Scientist: The target is competence damage-inducible protein A from Rothia: MMGEGIRMVGPTEVEEAARSLHDALAGTGRTVATAESLTGGDVGGAICTIAGASEYYLGGVISYASAVKAAVLGVDRGLLERCGSVDAEVAVQMAAGTARVCGADYGVSTTGVAGPEPHDGKPVGTVFIGVFGPAGSAAHERHYTGDRAQIRAQATYDAILLLQAVASA

The starting minibinder is: MKRIRKLEREIHGMFLEADLDYEDLAEVLNKLQNAKNPEEAREVIRKVIEKASSLSEKAKKFLEKLLYEYVEAVEEYLEEQSQ

The predicted pose of the binder on its target:
């Protein structure tokens, strides 16, 4: 049962999340795209492990550097200079940017601090997951525990679950 | 058990959309698992929907449906284990 465990997110949980997203989106005609920073491609990679994902997953951008967030995803340069990359509005703009670049109906983004050190004035484990879709945009702030790998896995898992919730509504 | 785990993932995604954290999710699921009667479950669900104020009315109805389905799935699982 949920409440019994610590947040132990491993490859099995991520694969199950990706399969659940597939079951929700296949056949609907809805399309999605990803924009990733700290997760380094893990969100898009997980989605792509499911055969048939190309029906709804159009692609993504790994915008690990701030310059790439600006140049490729259109994240406002002034915002990045003032707030750094670990920011709610940056996450929103990343999600909208990847949807536009890829031609998808929905976008999801991840930007945050995987550690081992704080970054952009935020403590380790601070992650923003952005979403974009026809109903609008939002960013969701998360505070994960664990080492770098565990933080990235939790963010990957949550990004997929959130994308499903938004794109299936 | 697969049904329960699938519902937990769907509910988790809705909690993320509502800006509710994992601790909130764990607490709610635990209370629903241990509800002694339907009225207790309904009260837990009502409070969750109140807390999920940022969701659209459509999303709130969907979350409510998932939570009731979760209660049903847990009850069916427990009944099977007692037979």
């Amino acid at each position: 049962m949920m409440g019994e465990g610590i947040r132990m997110v491993g490859p099995t949980e991520v694969e199950e999340a990706a399969r659940s997203l597939h079951d929700a989106l296949a056949g609907t005609g809805r399309t999605v795209a990803t924009a990733e920073s700290l997760t380094g491609g893990d969100v898009g990679g997980a989605i792509c492990t499911i055969a048939g994902a190309s029906e709804y997953y159009l692609g993504g951008v790994i915008s690990y550097a701030s310059a790439v967030k600006a140049a490729v995803l259109g994240v406002d340069r002034g915002l990045l200079e003032r707030c750094g990359s670990v920011d709610a509005e940056v996450a929103v703009q990343m999600a909208a940017g990847t949807a536009r670049v890829c031609g998808a109906d929905y976008g999801v983004s991840t930007t945050g601090v995987a550690g081992p050190e704080p970054h952009d004035g935020k403590p380790v484990g601070t992650v923003f997951i952005g979403v974009f879709g026809p109903a609008g945009s939002a960013a969701h702030e998360r505070h994960y525990t664990g080492d770098r790998a565990q933080i990235r896995a939790q963010a990957t898992y949550d990004a997929i679950l959130l994308l499903q919730a938004v794109a299936s509504a | 058990m697969k049904r329960i785990r699938k519902l937990e993932r769907e509910i988790h995604g809705m909690f993320l959309e509502a800006d509710l954290d994992y601790e909130d999710l764990a607490e709610v699921l635990n209370k629903l698992q241990n509800a002694k009667n339907p009225e207790e479950a309904r009260e837990v669900i009502r409070k969750v929907i109140e807390k999920a104020s940022s969701l659209s009315e459509k999303a709130k109805k969907f979350l409510e449906k998932l939570l009731y389905e979760y209660v049903e799935a847990v009850e069916e699982y427990l009944e099977e284990q007692s037979q």

All structures and binding effects here are computed estimates, untested by experiment.

Is K58L, in the binder's fourth helix, harmful or helpful?

Colleague: Very harmful, the predictions suggest. Binder Lys58 only grazes target Ala169, yet with leucine there, no reliable binding arrangement emerges. The replacement removes a charge and adds a greasy side chain, but that faint contact doesn't explain so large a loss. The starting design remains the parent, meaning the best design so far, on which each mutant is built.

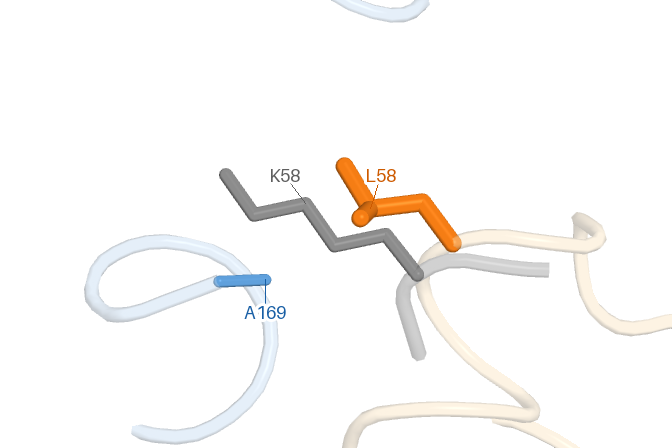
K58L beside target Ala169, with the old side chain in gray, the new one in orange and the target in blue. These views use one predicted model apiece and draw its polar contacts as dashes; the text follows the consensus of the predictions, so the two can differ.

Scientist: Can the Y22K mutant, altered in the second helix, out-bind the parent?

Colleague: Yes, it's predicted to. Binder Tyr22 rests against target Met2 and Arg7, whereas Lys22 lies along target Ile6 and hydrogen-bonds to its backbone. Lysine's long stem and donor tip plausibly suit that spot. Elsewhere, binder Met14, Glu17 and Leu25 gain contacts with target Ala165, Leu162 and Ile6 respectively, while binder Leu20 loses a backbone hydrogen bond to target Arg142. Y22K is carried forward.

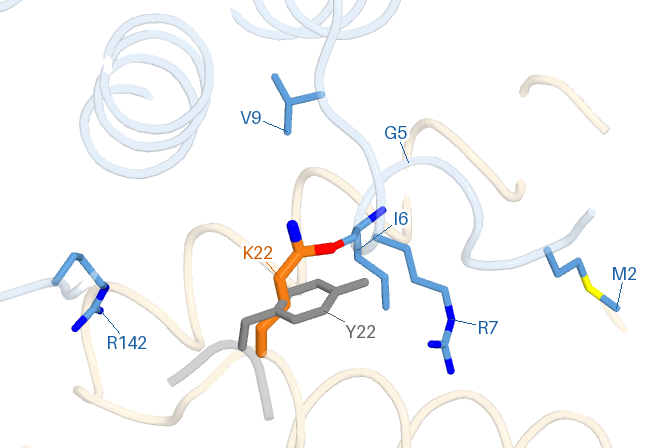
Y22K with target residues including Met2, Ile6 and Arg7.

Scientist: Does L16Q, in the first helix, make this a better binder?

Colleague: No, a far worse one, as modeled. Binder Leu16 nestles against target Arg142, Asp158 and Leu162, with backbone hydrogen bonds to target His140 and Arg142. The glutamine mutant can't be placed with confidence. A polar amide probably substitutes poorly for that hydrophobic packing, so leucine stays.

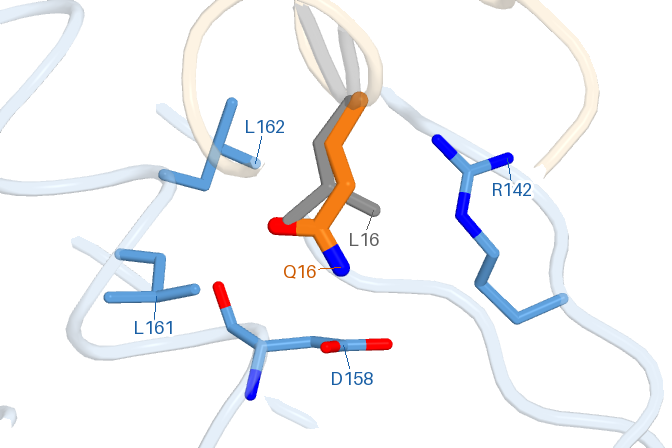
L16Q laid onto the parent's pose, near target Arg142, Asp158, Leu161 and Leu162.

Scientist: Is L29F, in the second helix, harmful or helpful?

Colleague: Harmful, going by the prediction. Binder Leu29 hardly reaches target Ile6, while phenylalanine presses against it. Hydrogen bonds also appear from binder His12 to target Asp158 and from binder Gln33 to the backbone of target Gly3. However, binder Arg5 ends up near target Arg7, and repulsion between those positive charges may outweigh the gains. The parent keeps Leu29.

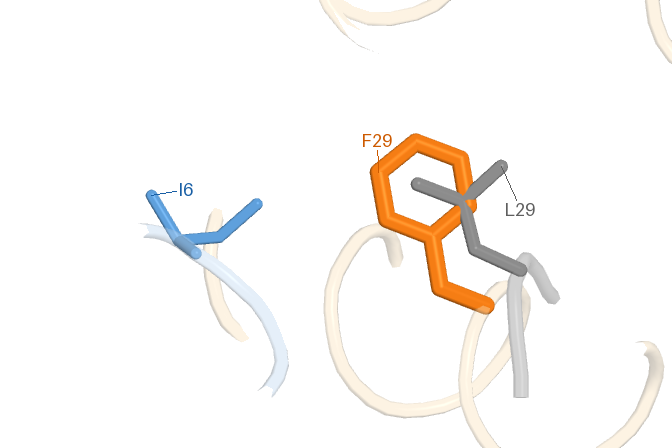
L29F next to target Ile6.

Scientist: Can the Q33T mutant, further along that helix, out-bind the parent?

Colleague: No, it's a predicted tie. Binder Gln33 leans on target Met2, and the shorter threonine only brushes it. That contact seems to contribute little, and the parent is unchanged.

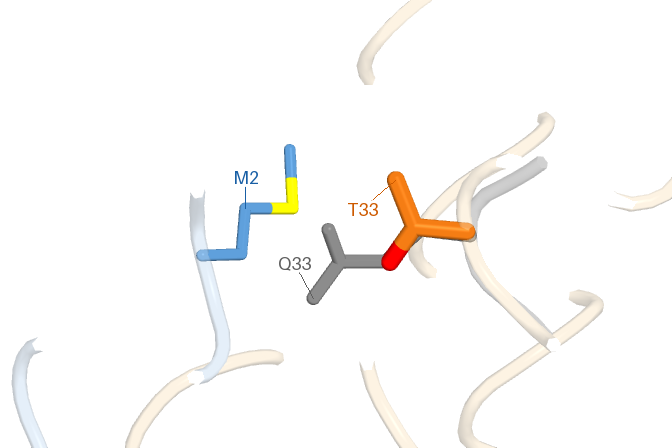
Q33T next to target Met2.

Scientist: Does A26L, also in the second helix, make this a better binder?

Colleague: Yes, it's expected to. Binder Ala26 scarcely meets target Ile6, but leucine extends far enough to sit against both Ile6 and Arg7. The larger hydrophobic side chain likely fills spare room beside the isoleucine and the arginine's hydrocarbon stem. A26L joins the parent.

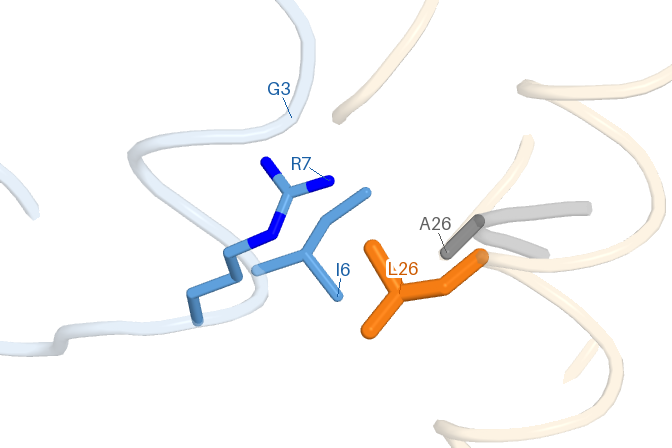
A26L with target Gly3, Ile6 and Arg7.

Scientist: Are E8R and R9G, made together in the first helix, harmful or helpful?

Colleague: Severely harmful, by the computed result. Binder Glu8 contacts target Met2 and hydrogen-bonds to the backbone of target Gly3. Binder Arg9 lies against target Leu161 and forms a salt bridge with target Glu16. The double mutant has no dependable fit. Reversing one charge, deleting a salt bridge and loosening the helix with glycine could each matter, and their effects can't be separated here. Neither is kept.

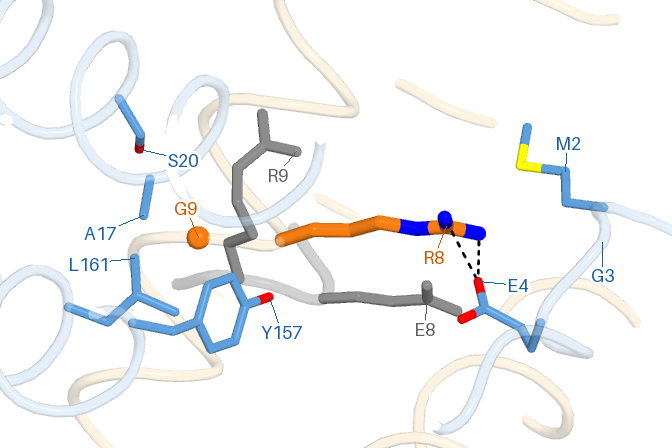
E8R and R9G with target residues including Met2, Gly3, Ser20 and Leu161.

Scientist: Can the L16H mutant, in the same helix, out-bind the parent?

Colleague: No, it's predicted to fall far short. In the parent, Leu16 still fits against target Arg142, Asp158 and Leu162, with a backbone hydrogen bond to target His140. Histidine leaves the binder's placement uncertain, as glutamine does. Both are more polar than leucine and differently shaped, which suggests this site needs a snug aliphatic group. Leu16 stays.

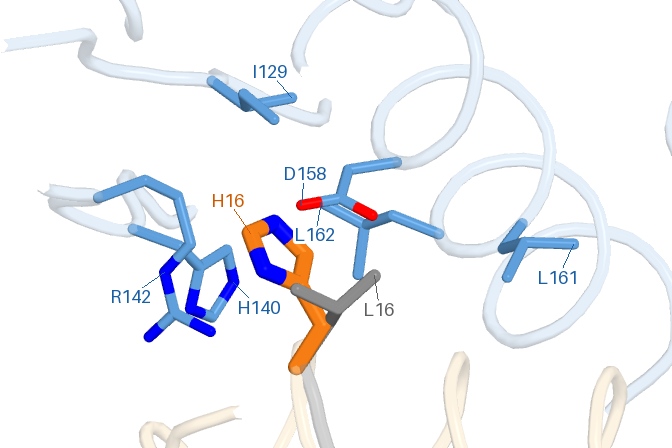
L16H laid onto the parent's pose, among target residues including His140, Arg142, Asp158 and Leu162.

Scientist: Does E17F, one position along, make this a better binder?

Colleague: Yes, predicted binding improves. Binder Glu17 holds a charged side chain against target Leu162 and Val166, both hydrophobic. Phenylalanine keeps those contacts and adds target Ala165, and its nonpolar ring is presumably a better match for the patch. Binder Lys6 also gains a salt bridge with target Asp23, while binder Met14 and Phe62 pick up target Ala169 and Ser168 respectively. This mutant becomes the parent.

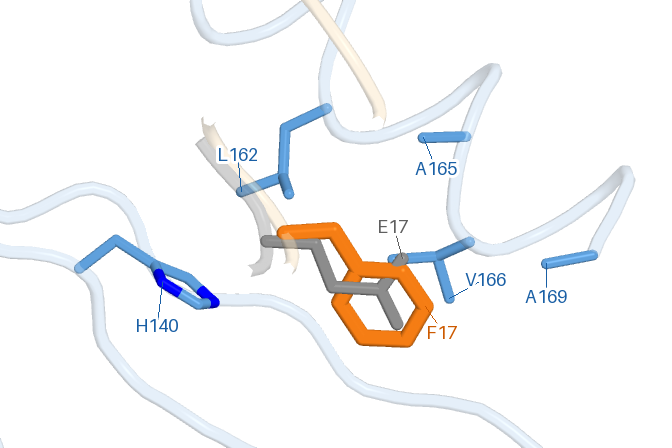
E17F with target residues including Leu162, Ala165 and Val166.

Scientist: Is V74P, in the fourth helix, harmful or helpful?

Colleague: Strongly harmful, as modeled. Binder Val74 sits against target Met2, and the proline mutant yields no convincing complex. Proline lacks the backbone amide hydrogen that a helix relies on, so the damage may extend to the binder's own fold. Valine is retained.

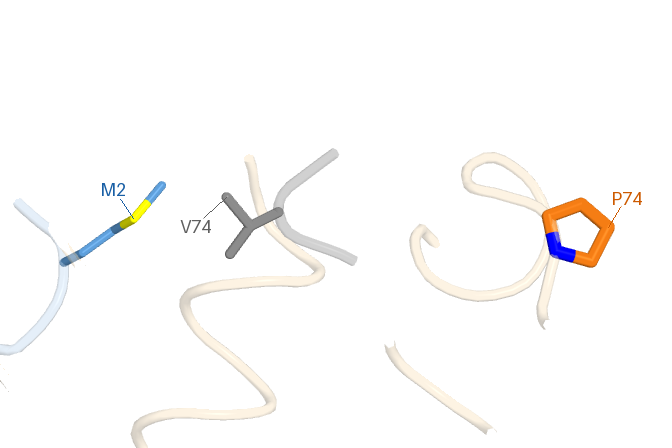
V74P laid onto the parent's pose, beside target Met2.

Scientist: Can a mutant with both K2E and H12Y, in the first helix, out-bind the parent?

Colleague: Yes, according to the prediction. Binder position 2 has no lasting contact with the target as either residue. Binder His12 touches target Tyr157 and Leu161, whereas Tyr12 touches target Ile6, Tyr157 and Asp158 and hydrogen-bonds to that aspartate. Binder Lys22 also regains its hydrogen bond to the backbone of target Ile6. Tyrosine's reach and hydroxyl offer a plausible explanation, but neither replacement is tried alone, so the credit belongs to the pair. Both are carried forward.

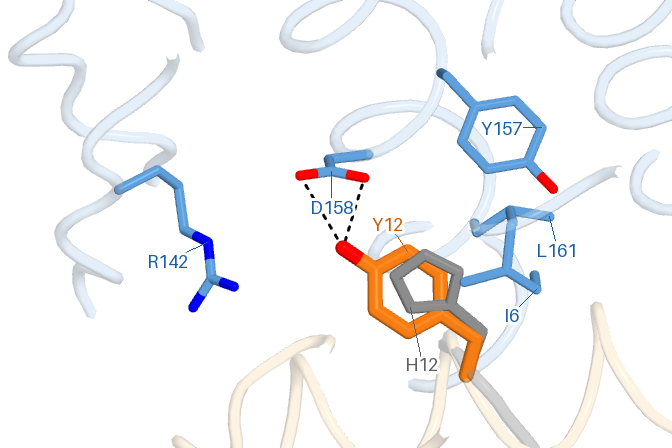
H12Y with target residues including Ile6, Tyr157 and Asp158.

Scientist: Does L78F, in the fourth helix, make this a better binder?

Colleague: No, its predicted binding is about the same. Neither leucine nor phenylalanine at binder position 78 engages the target consistently, so exchanging one hydrophobic group for another seems to matter little. The parent stands.

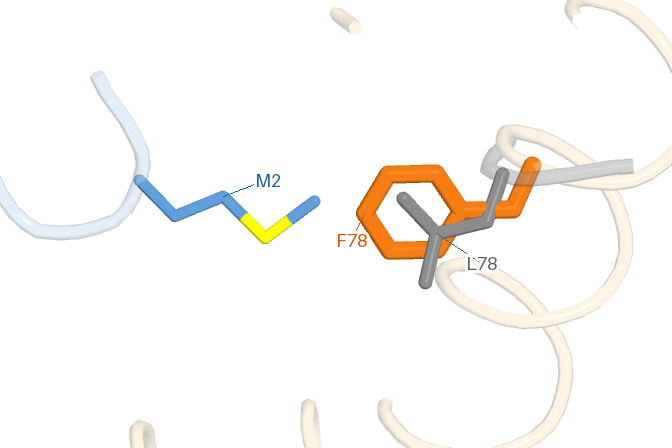
L78F with target Met2.

Scientist: Is L78F combined with E50K, in the third helix, harmful or helpful?

Colleague: Neither, the modeling suggests. Binder position 50 makes no regular target contact with either charge. This time binder Phe78 does settle against target Met2, but the added contact brings no evident benefit. Both replacements are left behind.

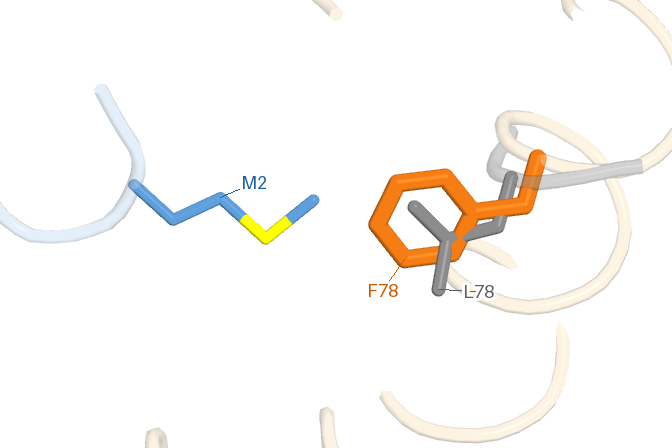
L78F in the double mutant, with target Met2.

Scientist: Can the L20F mutant, in the loop after the first helix, out-bind the parent?

Colleague: No, they come out roughly level in the prediction. Binder Leu20 merely skims target Arg142, and the bigger ring does no more. Binder Arg9 loses a hydrogen bond to target Ser20, at no apparent cost. Leu20 remains.

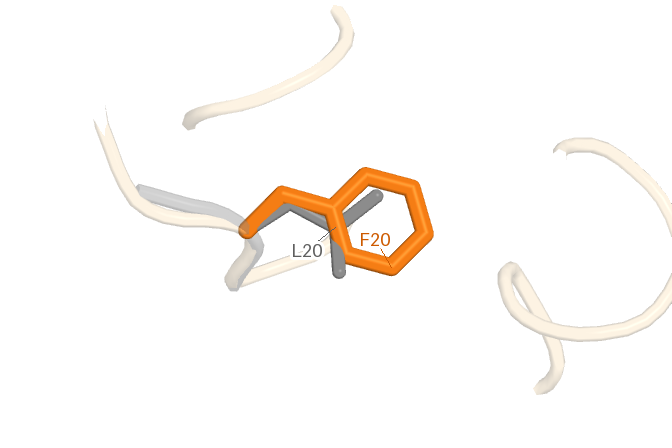
L20F, with no target residue near enough to be drawn.

Scientist: Does I4V, early in the first helix, make this a better binder?

Colleague: No, it's expected to bind much the same. Binder Ile4 rests on target Met2, and valine, one carbon smaller, nearly loses touch with it. As with Q33T, trimming one contact around that methionine appears tolerable. The parent keeps Ile4.

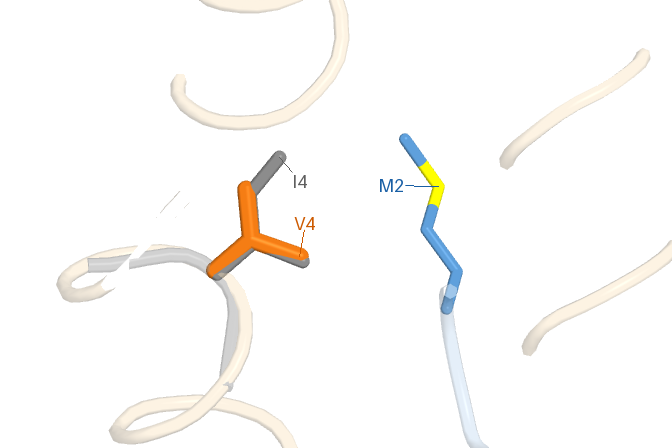
I4V beside target Met2.

Scientist: Is M14F, in the first helix, harmful or helpful?

Colleague: Neither, as far as the prediction shows. Binder Met14 covers target Ala165 and Ala169, and phenylalanine covers the same pair. Binder Arg9 gains a hydrogen bond to the backbone of target Glu16, while binder Phe62 loses contact with target Ala169. Either hydrophobic side chain seems adequate over these small alanines, and methionine stays.

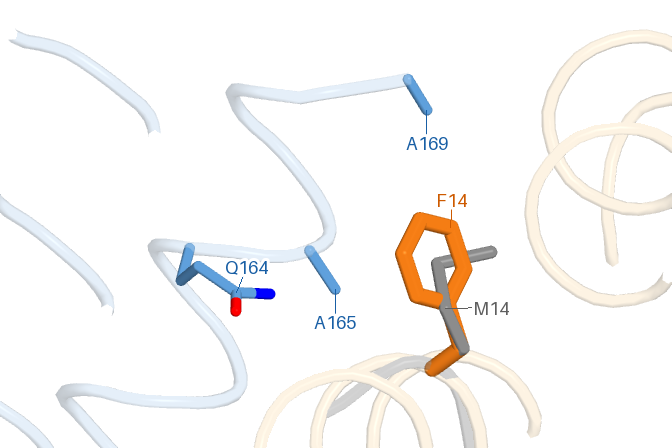
M14F with target Gln164, Ala165 and Ala169.

Scientist: Can the M14N mutant, at that same position, out-bind the parent?

Colleague: No, its predicted binding is far weaker. Where binder Met14 lies over target Ala165 and Ala169, asparagine leaves no trustworthy bound structure. Since phenylalanine is tolerated, the likely problem is that asparagine is too short and polar for this nonpolar surface. It isn't adopted.

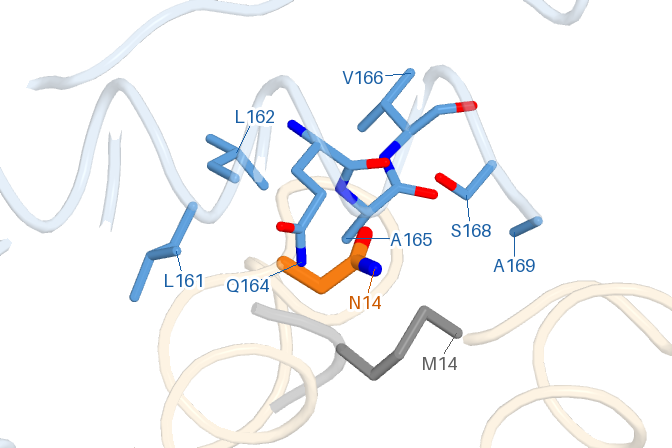
M14N laid onto the parent's pose, near target residues including Ala165 and Ala169.

Scientist: Which design is best overall?

Colleague: The one carrying K2E, H12Y, E17F, Y22K and A26L. It's predicted to bind far better than the starting design, with a confidently modeled interface. Its sequence is: MERIRKLEREIYGMFLFADLDKEDLLEVLNKLQNAKNPEEAREVIRKVIEKASSLSEKAKKFLEKLLYEYVEAVEEYLEEQSQ

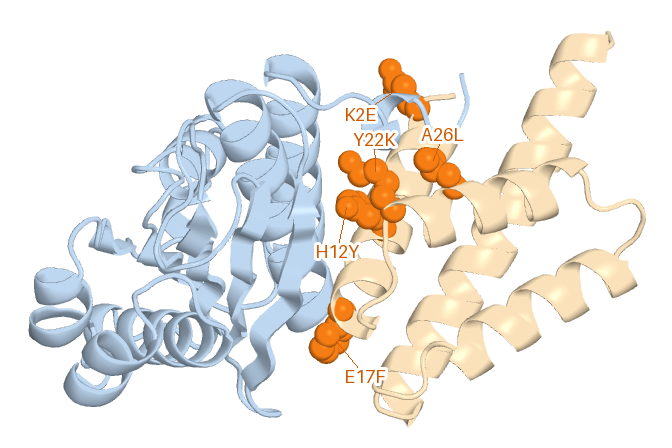
The whole final complex, with the target in pale blue, the binder in pale orange and the side chains that differ from the start as orange spheres.

Scientist: So what does this target want from a binder?

Colleague: The predictions favor hydrophobic coverage of the target helix bearing Leu162, Ala165 and Val166. On the binder, that means leucine at 16, phenylalanine at 17, and methionine or phenylalanine at 14. Around target Ile6, they favor leucine at binder position 26 and lysine at 22, which can reach the target's backbone. Binder Tyr12 spans the two regions, from target Ile6 to Asp158, though its benefit is seen only together with K2E.

The favored design also has polar partnerships: binder Lys6 and Arg9 form salt bridges with target Asp23 and Glu16 respectively, binder Glu8 hydrogen-bonds to the backbone of target Gly3, and binder Asp19 to target His140.

The predictions argue against polar replacements at binder positions 14 and 16, proline at 74, the E8R and R9G pair, phenylalanine at 29 and, for unclear reasons, leucine at 58. The replacements tried at 4, 20, 33, 50 and 78 make little difference. Extra contact alone doesn't ensure better predicted binding, so added bulk is best judged by both its chemical match and the shifts it brings elsewhere.